User: How can a nanobody grip a surface that mixes small hydrophobic side chains, charged groups and strand backbone? My target is a peptidase S24/S26A/S26B/S26C domain-containing protein from Actinomycetota.

Target: MGALDAVAARVAAGSTVEFRPRGSSMVPLIRSGDPVTVAPADPAALQVGDIVLARVAGTTYLHLVSAVDHPHRRVQISNNRGRVNGWTGHSRVYGICLTVAGRPRPRTAGKQRPP

Starting nanobody: EVQLVESGGGLVQPGGSLRLSCAASGFTFSDYTMYWVRQAPGKGLEWVATINKDGSSQYYVDSVKGRFTISRDNAKKSLYLQMNSLRAEDTAVYYCARFTSVYVDSSSIGLSELYRGQGTLVTVSS

Backbone model:
Amino acid sequence: MGALDAVAARVAAGSTVEFRPRGSSMVPLIRSGDPVTVAPADPAALQVGDIVLARVAGTTYLHLVSAVDHPHRRVQISNNRGRVNGWTGHSRVYGICLTVAGRPRPRTAGKQRPP
Amino acid sequence: EVQLVESGGGLVQPGGSLRLSCAASGFTFSDYTMYWVRQAPGKGLEWVATINKDGSSQYYVDSVKGRFTISRDNAKKSLYLQMNSLRAEDTAVYYCARFTSVYVDSSSIGLSELYRGQGTLVTVSS
């Protein structure tokens, strides 16, 4: 299990954390090695374009909310390369990314997804 | 022991100004990037502003750009937030913060966690 599972455990316990994710799936929003901060999430307040720490089908991702379904208490998780990871329930959204490289996240419209 | 003590909060009308202060002790203040974060009632933590070690770079969440200014005085071990043109949505407990490396068990190696003070309440209301 990768570093994201350890990060998820800390954030699920209520900690706000900093770490440096690896990979290119979130470029240019997060570049490999950028320090990011992640705080516990309020899943009911999530919006398309938020970057979240969430578990989808047994894998923990730091990826985009690409769709929200508040009546069914779930969100769709996607990378920034157009690949959908899947839908996940609110209980599997552990954290929200607050900063990248020290910069607070701007409000960003995510890519629109068909229902 | 690391201490961060926020002050300067209070009740203010919309359009008003407040200056928050944070007194730091128990660590080498100039070695740390410093942050203001806030938490409104019933909401999650929101990152407000960041200032690097020597104060040369500052970053703000969009909702406060042009209205809030973060600054630091390393000689006085103090962090500040000047808040102008305050709005009702700025109502929150404001915290001075830094990151601390986690050394609790081997599974946590390489993580840092946010350390914050007790906070100071800012209420913006007519």

Reply: It has to cover the nonpolar patches while satisfying the polar groups it buries. All structures and mutation effects here are inferred from computational predictions, not measured. Numbering is sequential along each chain, not by an antibody scheme.

Initially, the binder's CDR3 loop forms backbone hydrogen bonds from Ser112 and Leu114 to target Glu18 and Thr16, respectively. CDR2 meets the target loop around Gly102, and framework Trp47 lies against target Thr37, Leu98, Thr99 and Pro104.

User: Does Leu111Ile/Glu113Phe make this a better or a worse binder?

Reply: A better one, as predicted, and it becomes the incumbent. Ile111 keeps the contact with target Val7 and adds Val17. Phe113 gives up glutamate's salt bridge to target Arg10 and hydrogen bond to Ser15, instead packing against both and Val17. Nonpolar burial may outweigh the lost bonds, though neither mutation is tested alone.

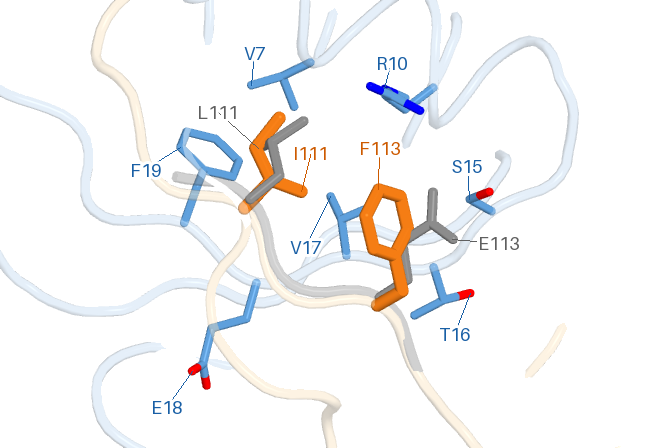
Leu111Ile/Glu113Phe near target Val7, Arg10 and Val17, with old side chains gray, new ones orange and target residues blue. Each close-up shows one of several predicted models, with close polar atoms joined by dashes; the description keeps to bonds found in a majority of the models.

User: Evaluate Tyr103Asp/Ile111Val: better, worse or equivalent?

Reply: Far worse in the prediction, with no reliable binding pose. Tyr103 only grazes target Arg10 in the incumbent, while the shorter valine may loosen the packing on target Val7 and Val17.

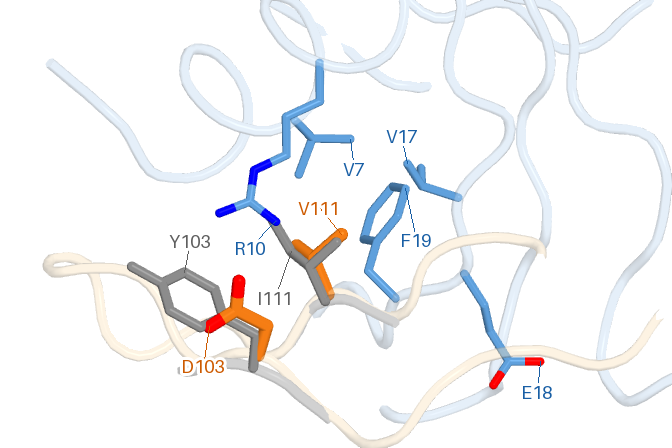
Tyr103Asp/Ile111Val near target Val7, Arg10 and Val17.

User: Does Thr50Lys/Ser112His weaken the hold on the target?

Reply: Yes, the predicted hold is greatly reduced, and placement becomes uncertain. Lysine removes the hydroxyl that can bond to target Gly102's backbone, and histidine may crowd the pairing with target Glu18.

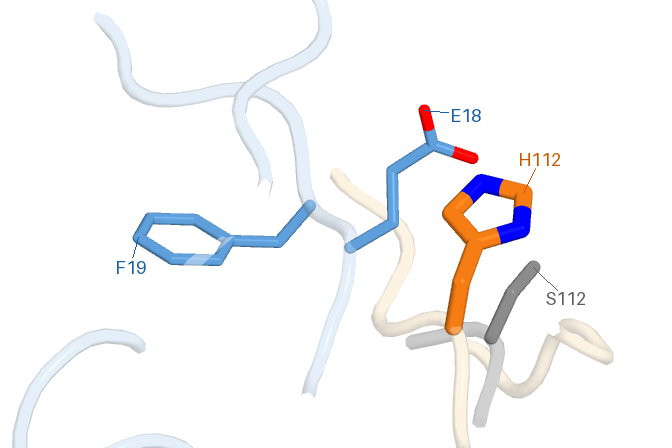
Ser112His beside target Glu18 and Phe19.

User: Does Ile111Phe/Ser112Val compromise recognition?

Reply: Yes, predicted recognition suffers badly, leaving no trustworthy pose. A ring may not fit where isoleucine meets target Val7 and Val17, and valine adds branching beside target Glu18.

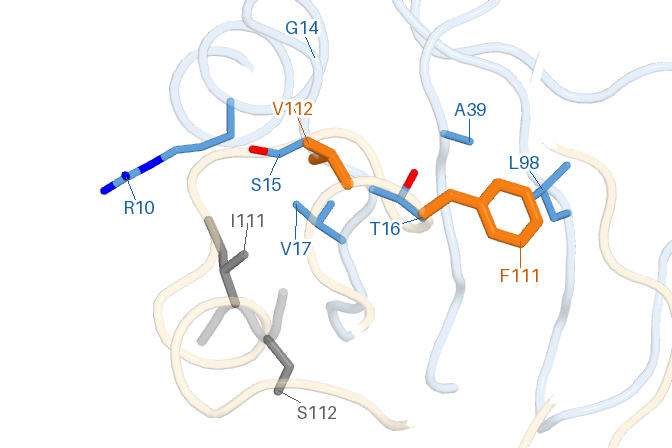
Ile111Phe/Ser112Val overlaid on the earlier pose, near target Arg10 and Val17.

User: Tell me whether Phe99Met/Ser101Asp binds better or worse than the incumbent.

Reply: Better, by prediction, so this mutant becomes the incumbent. Met99 retains phenylalanine's contacts with target Val17 and Glu18 but loses Thr37. Binder residue 101 has no consistent target contact before or after. Flexible methionine might fit more easily, but the contacts don't explain the gain.

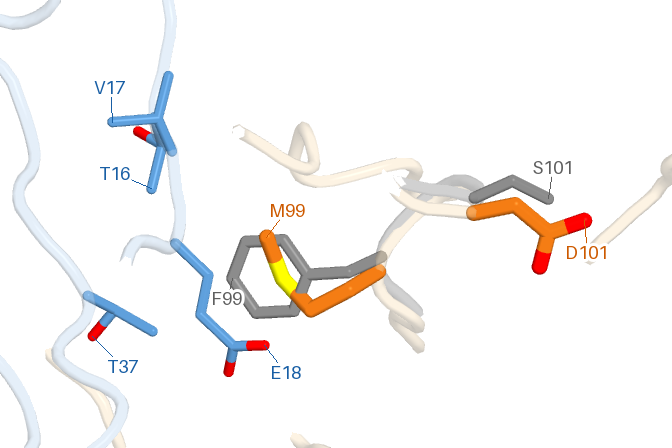
Phe99Met/Ser101Asp with target Val17, Glu18 and Thr37.

User: Is the Val102Ile/Ser107Pro mutant stronger than the incumbent?

Reply: No, it is predicted to be much weaker, with no clear docking. Val102 has no lasting target contact and Ser107 just brushes target Ala6, so proline may act by distorting CDR3.

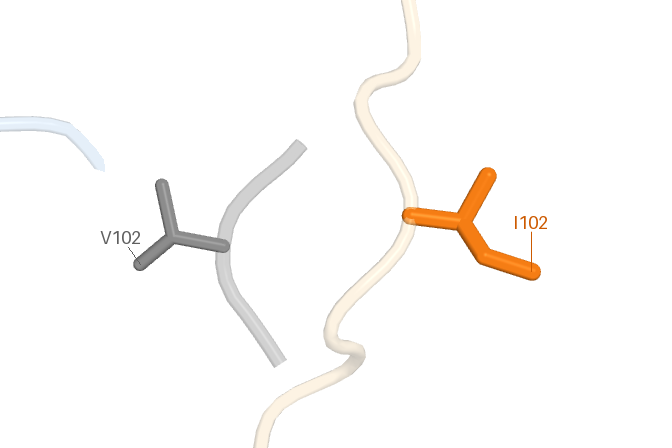
Val102Ile overlaid on the earlier pose, with no target residue nearby.

User: Would Thr50Ser/Ser112Thr make a better or a worse binder?

Reply: A far worse one, as modelled, with unresolved placement. The original residues bond to target Gly102 and Glu18. Both replacements keep a hydroxyl, which suggests that shape matters at one or both positions.

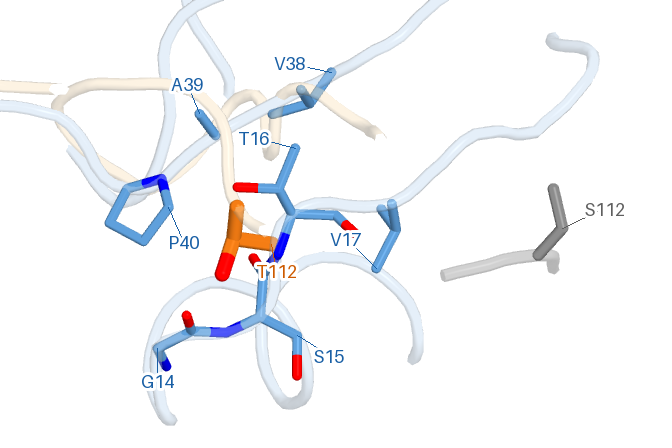
Ser112Thr overlaid on the earlier pose, near target Thr16 and Val17.

User: How does Ile111Leu/Ser112Pro compare?

Reply: Predicted binding is far worse, and the pose changes. Binder residue 111 leaves target Val7 and Val17 for Pro104 and Pro106. Pro112 loses the backbone bond to target Glu18, plausibly because proline has no amide hydrogen to donate.

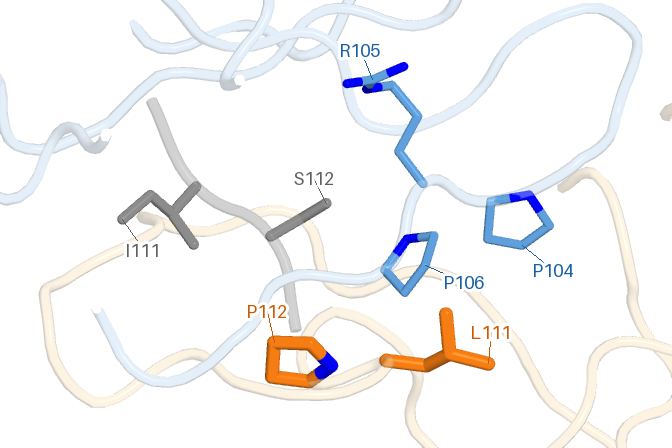
Ile111Leu/Ser112Pro near target Pro104 and Pro106, with the old binder overlaid on the new pose.

User: Does Ile111Arg/Ser112His reduce the hold?

Reply: Yes, the computed hold drops sharply, and no dependable pose emerges. Arginine brings charge to the nonpolar patch at target Val7 and Val17, while histidine may disturb the pairing with Glu18.

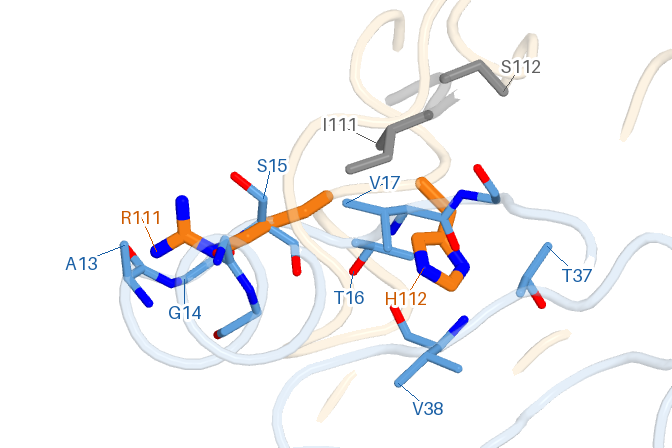
Ile111Arg/Ser112His overlaid on the earlier pose, near target Val17 and Glu18.

User: Does Tyr35Arg/Gly110His impair recognition?

Reply: Yes, severely in the prediction, which cannot place the binder reliably. Both original residues lightly touch target Glu18, and Gly110 also skims target Phe19. Arginine could complement the glutamate, but there may be no room for histidine.

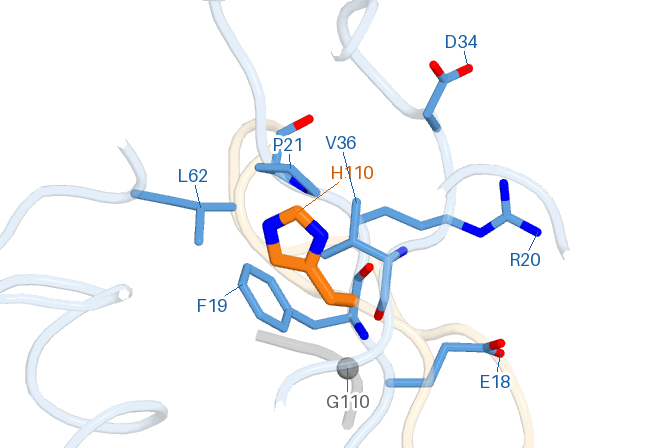
Gly110His overlaid on the earlier pose, near target Glu18 and Phe19.

User: Does Tyr59Ser/Ser112Lys leave binding better or worse?

Reply: Much worse, as computed, with no settled pose. Serine removes the ring resting on target Arg103. Lysine might seem suited to target Glu18, but the existing bond there joins backbones and needs no charge.

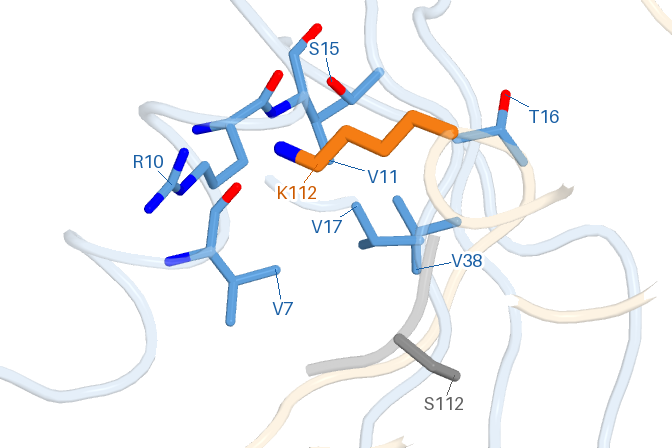
Ser112Lys overlaid on the earlier pose, near target Arg10 and Val17.

User: Is Ser112Arg/Phe113Lys a stronger binder?

Reply: No, it is expected to be far weaker, and its position is uncertain. The mutations alter the partner of target Glu18 and remove the ring covering target Arg10, Ser15 and Val17. The new positive charges may also repel that arginine.

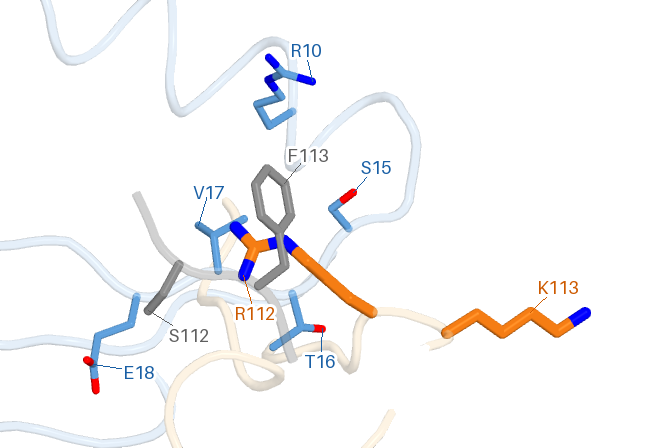
Ser112Arg/Phe113Lys overlaid on the earlier pose, near target Arg10 and Glu18.

User: Does Ile109Trp/Ser112Lys give a better or a worse binder?

Reply: A much worse one by prediction, without a credible pose. Ile109 fits against target Ala3 and Phe19, where tryptophan may be too large, and lysine adds bulk beside target Glu18.

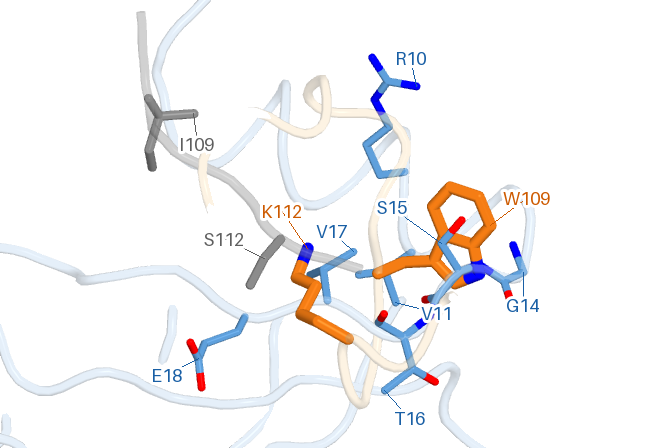
Ile109Trp/Ser112Lys overlaid on the earlier pose, near target Arg10 and Glu18.

User: Evaluate Ser57Leu/Ser112Asp against the incumbent.

Reply: Far worse in modelled binding, with no definite placement. Ser57 makes no regular target contact, so suspicion falls on aspartate disturbing the pairing with target Glu18, though its effect isn't isolated.

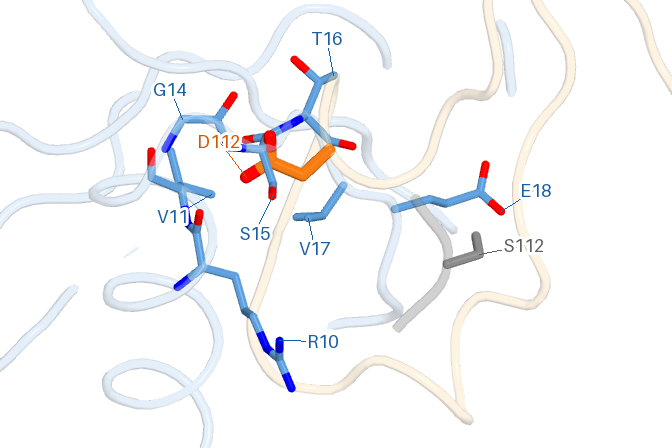
Ser112Asp overlaid on the earlier pose, near target Val17 and Glu18.

User: Does Tyr59Asp/Phe113His loosen the grip?

Reply: Yes, the predicted grip is much looser and the pose unreliable. Tyr59 rests on target Arg103, and Phe113 on target Arg10, Ser15 and Val17. Smaller, more polar replacements probably cover these surfaces poorly.

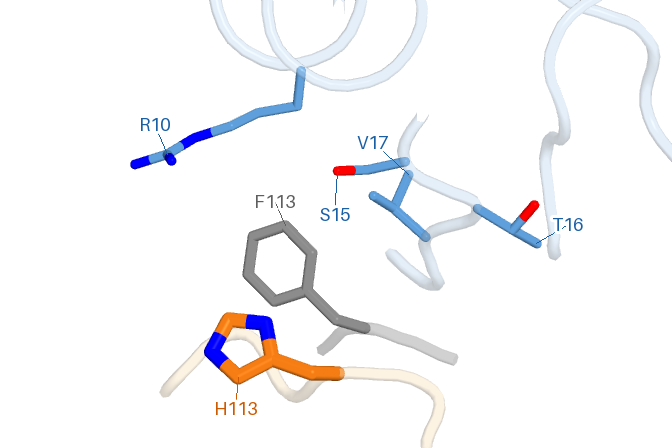
Phe113His overlaid on the earlier pose, near target Arg10, Ser15 and Val17.

User: Does Gly110Ala/Ser112Gly compromise recognition?

Reply: Yes, computed recognition falls steeply, with no convincing pose. Alanine adds a methyl near target Glu18 and Phe19, while glycine may make the backbone that pairs with Glu18 too flexible.

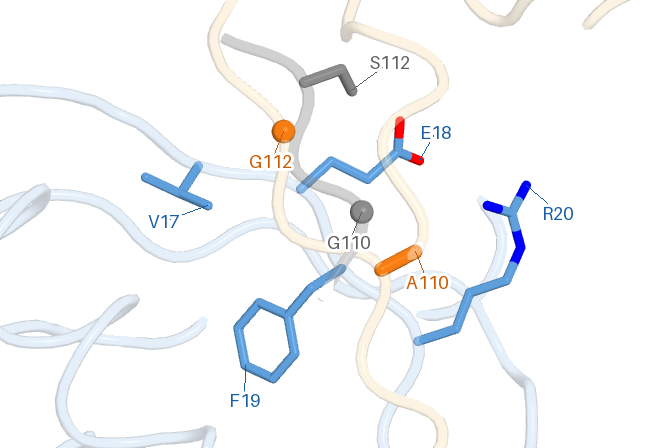
Gly110Ala/Ser112Gly beside target Glu18 and Phe19.

User: Is binding better or worse with Thr50Ala/Ile111Val?

Reply: Far worse, as predicted, and the docking is unclear. Alanine cannot make a side-chain hydrogen bond to target Gly102, and valine offers less surface to target Val7 and Val17. Either could be responsible.

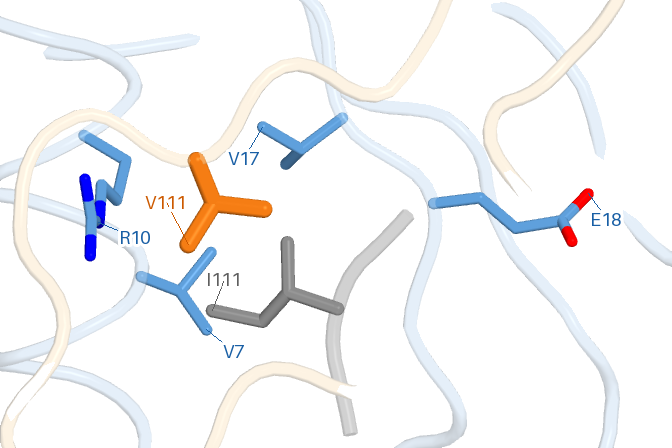
Ile111Val overlaid on the earlier pose, near target Val7 and Val17.

User: Is Asp105Phe/Ile111Leu stronger than the incumbent?

Reply: No, it is modelled as far weaker, in a different pose. Binder residue 105 loses its faint contacts with target Ala6 and Arg10, and residue 111 moves from target Val7 and Val17 to Pro104. The starting design accommodates Leu111, so leucine alone may not explain this.

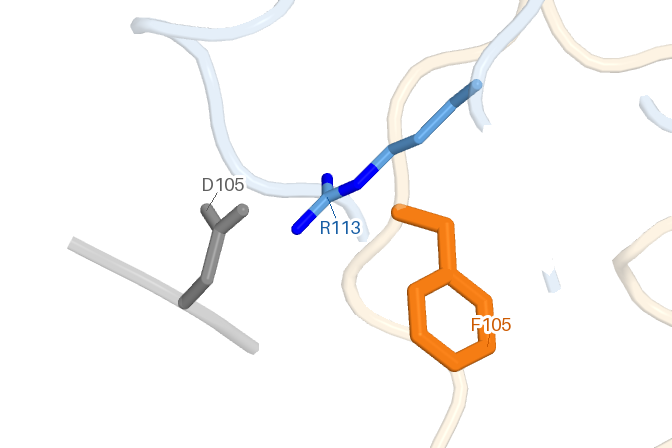
Asp105Phe near target Arg113, with the old binder overlaid on the new pose.

User: Which design is best overall?

Reply: The one carrying Phe99Met/Ser101Asp/Leu111Ile/Glu113Phe. It is predicted to bind far better than the start, with moderate confidence in its interface.

Final nanobody: EVQLVESGGGLVQPGGSLRLSCAASGFTFSDYTMYWVRQAPGKGLEWVATINKDGSSQYYVDSVKGRFTISRDNAKKSLYLQMNSLRAEDTAVYYCARMTDVYVDSSSIGISFLYRGQGTLVTVSS

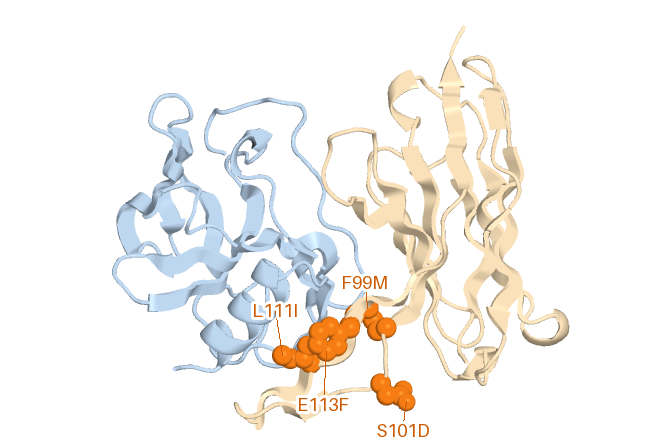
The final complex, with the target pale blue, the binder pale orange and the changed side chains as orange spheres.

User: What does this target want from a binder?

Reply: The predictions favor backbone pairing flanked by hydrophobic packing. Binder Ser112 and Leu114 pair with target Glu18 and Thr16. Around target Val17, the favored binder residues are flexible Met99, branched Ile111 and aromatic Phe113, while Ile109 covers target Ala3 and Phe19. Elsewhere, binder Thr50 offers a hydroxyl to target Gly102, Tyr59 a ring to target Arg103, and Trp47 a broad face to the patch around target Leu98.

They favor keeping the binder's Ser112 and Gly110, and avoiding charge at 111 and 113, proline in this stretch of CDR3, and replacement of Thr50 or Tyr59. Every mutant that replaces Ser112 fares far worse, whether the substitute is larger or smaller, perhaps because serine helps shape the loop. Since all mutations come in pairs, each single-position preference remains an inference.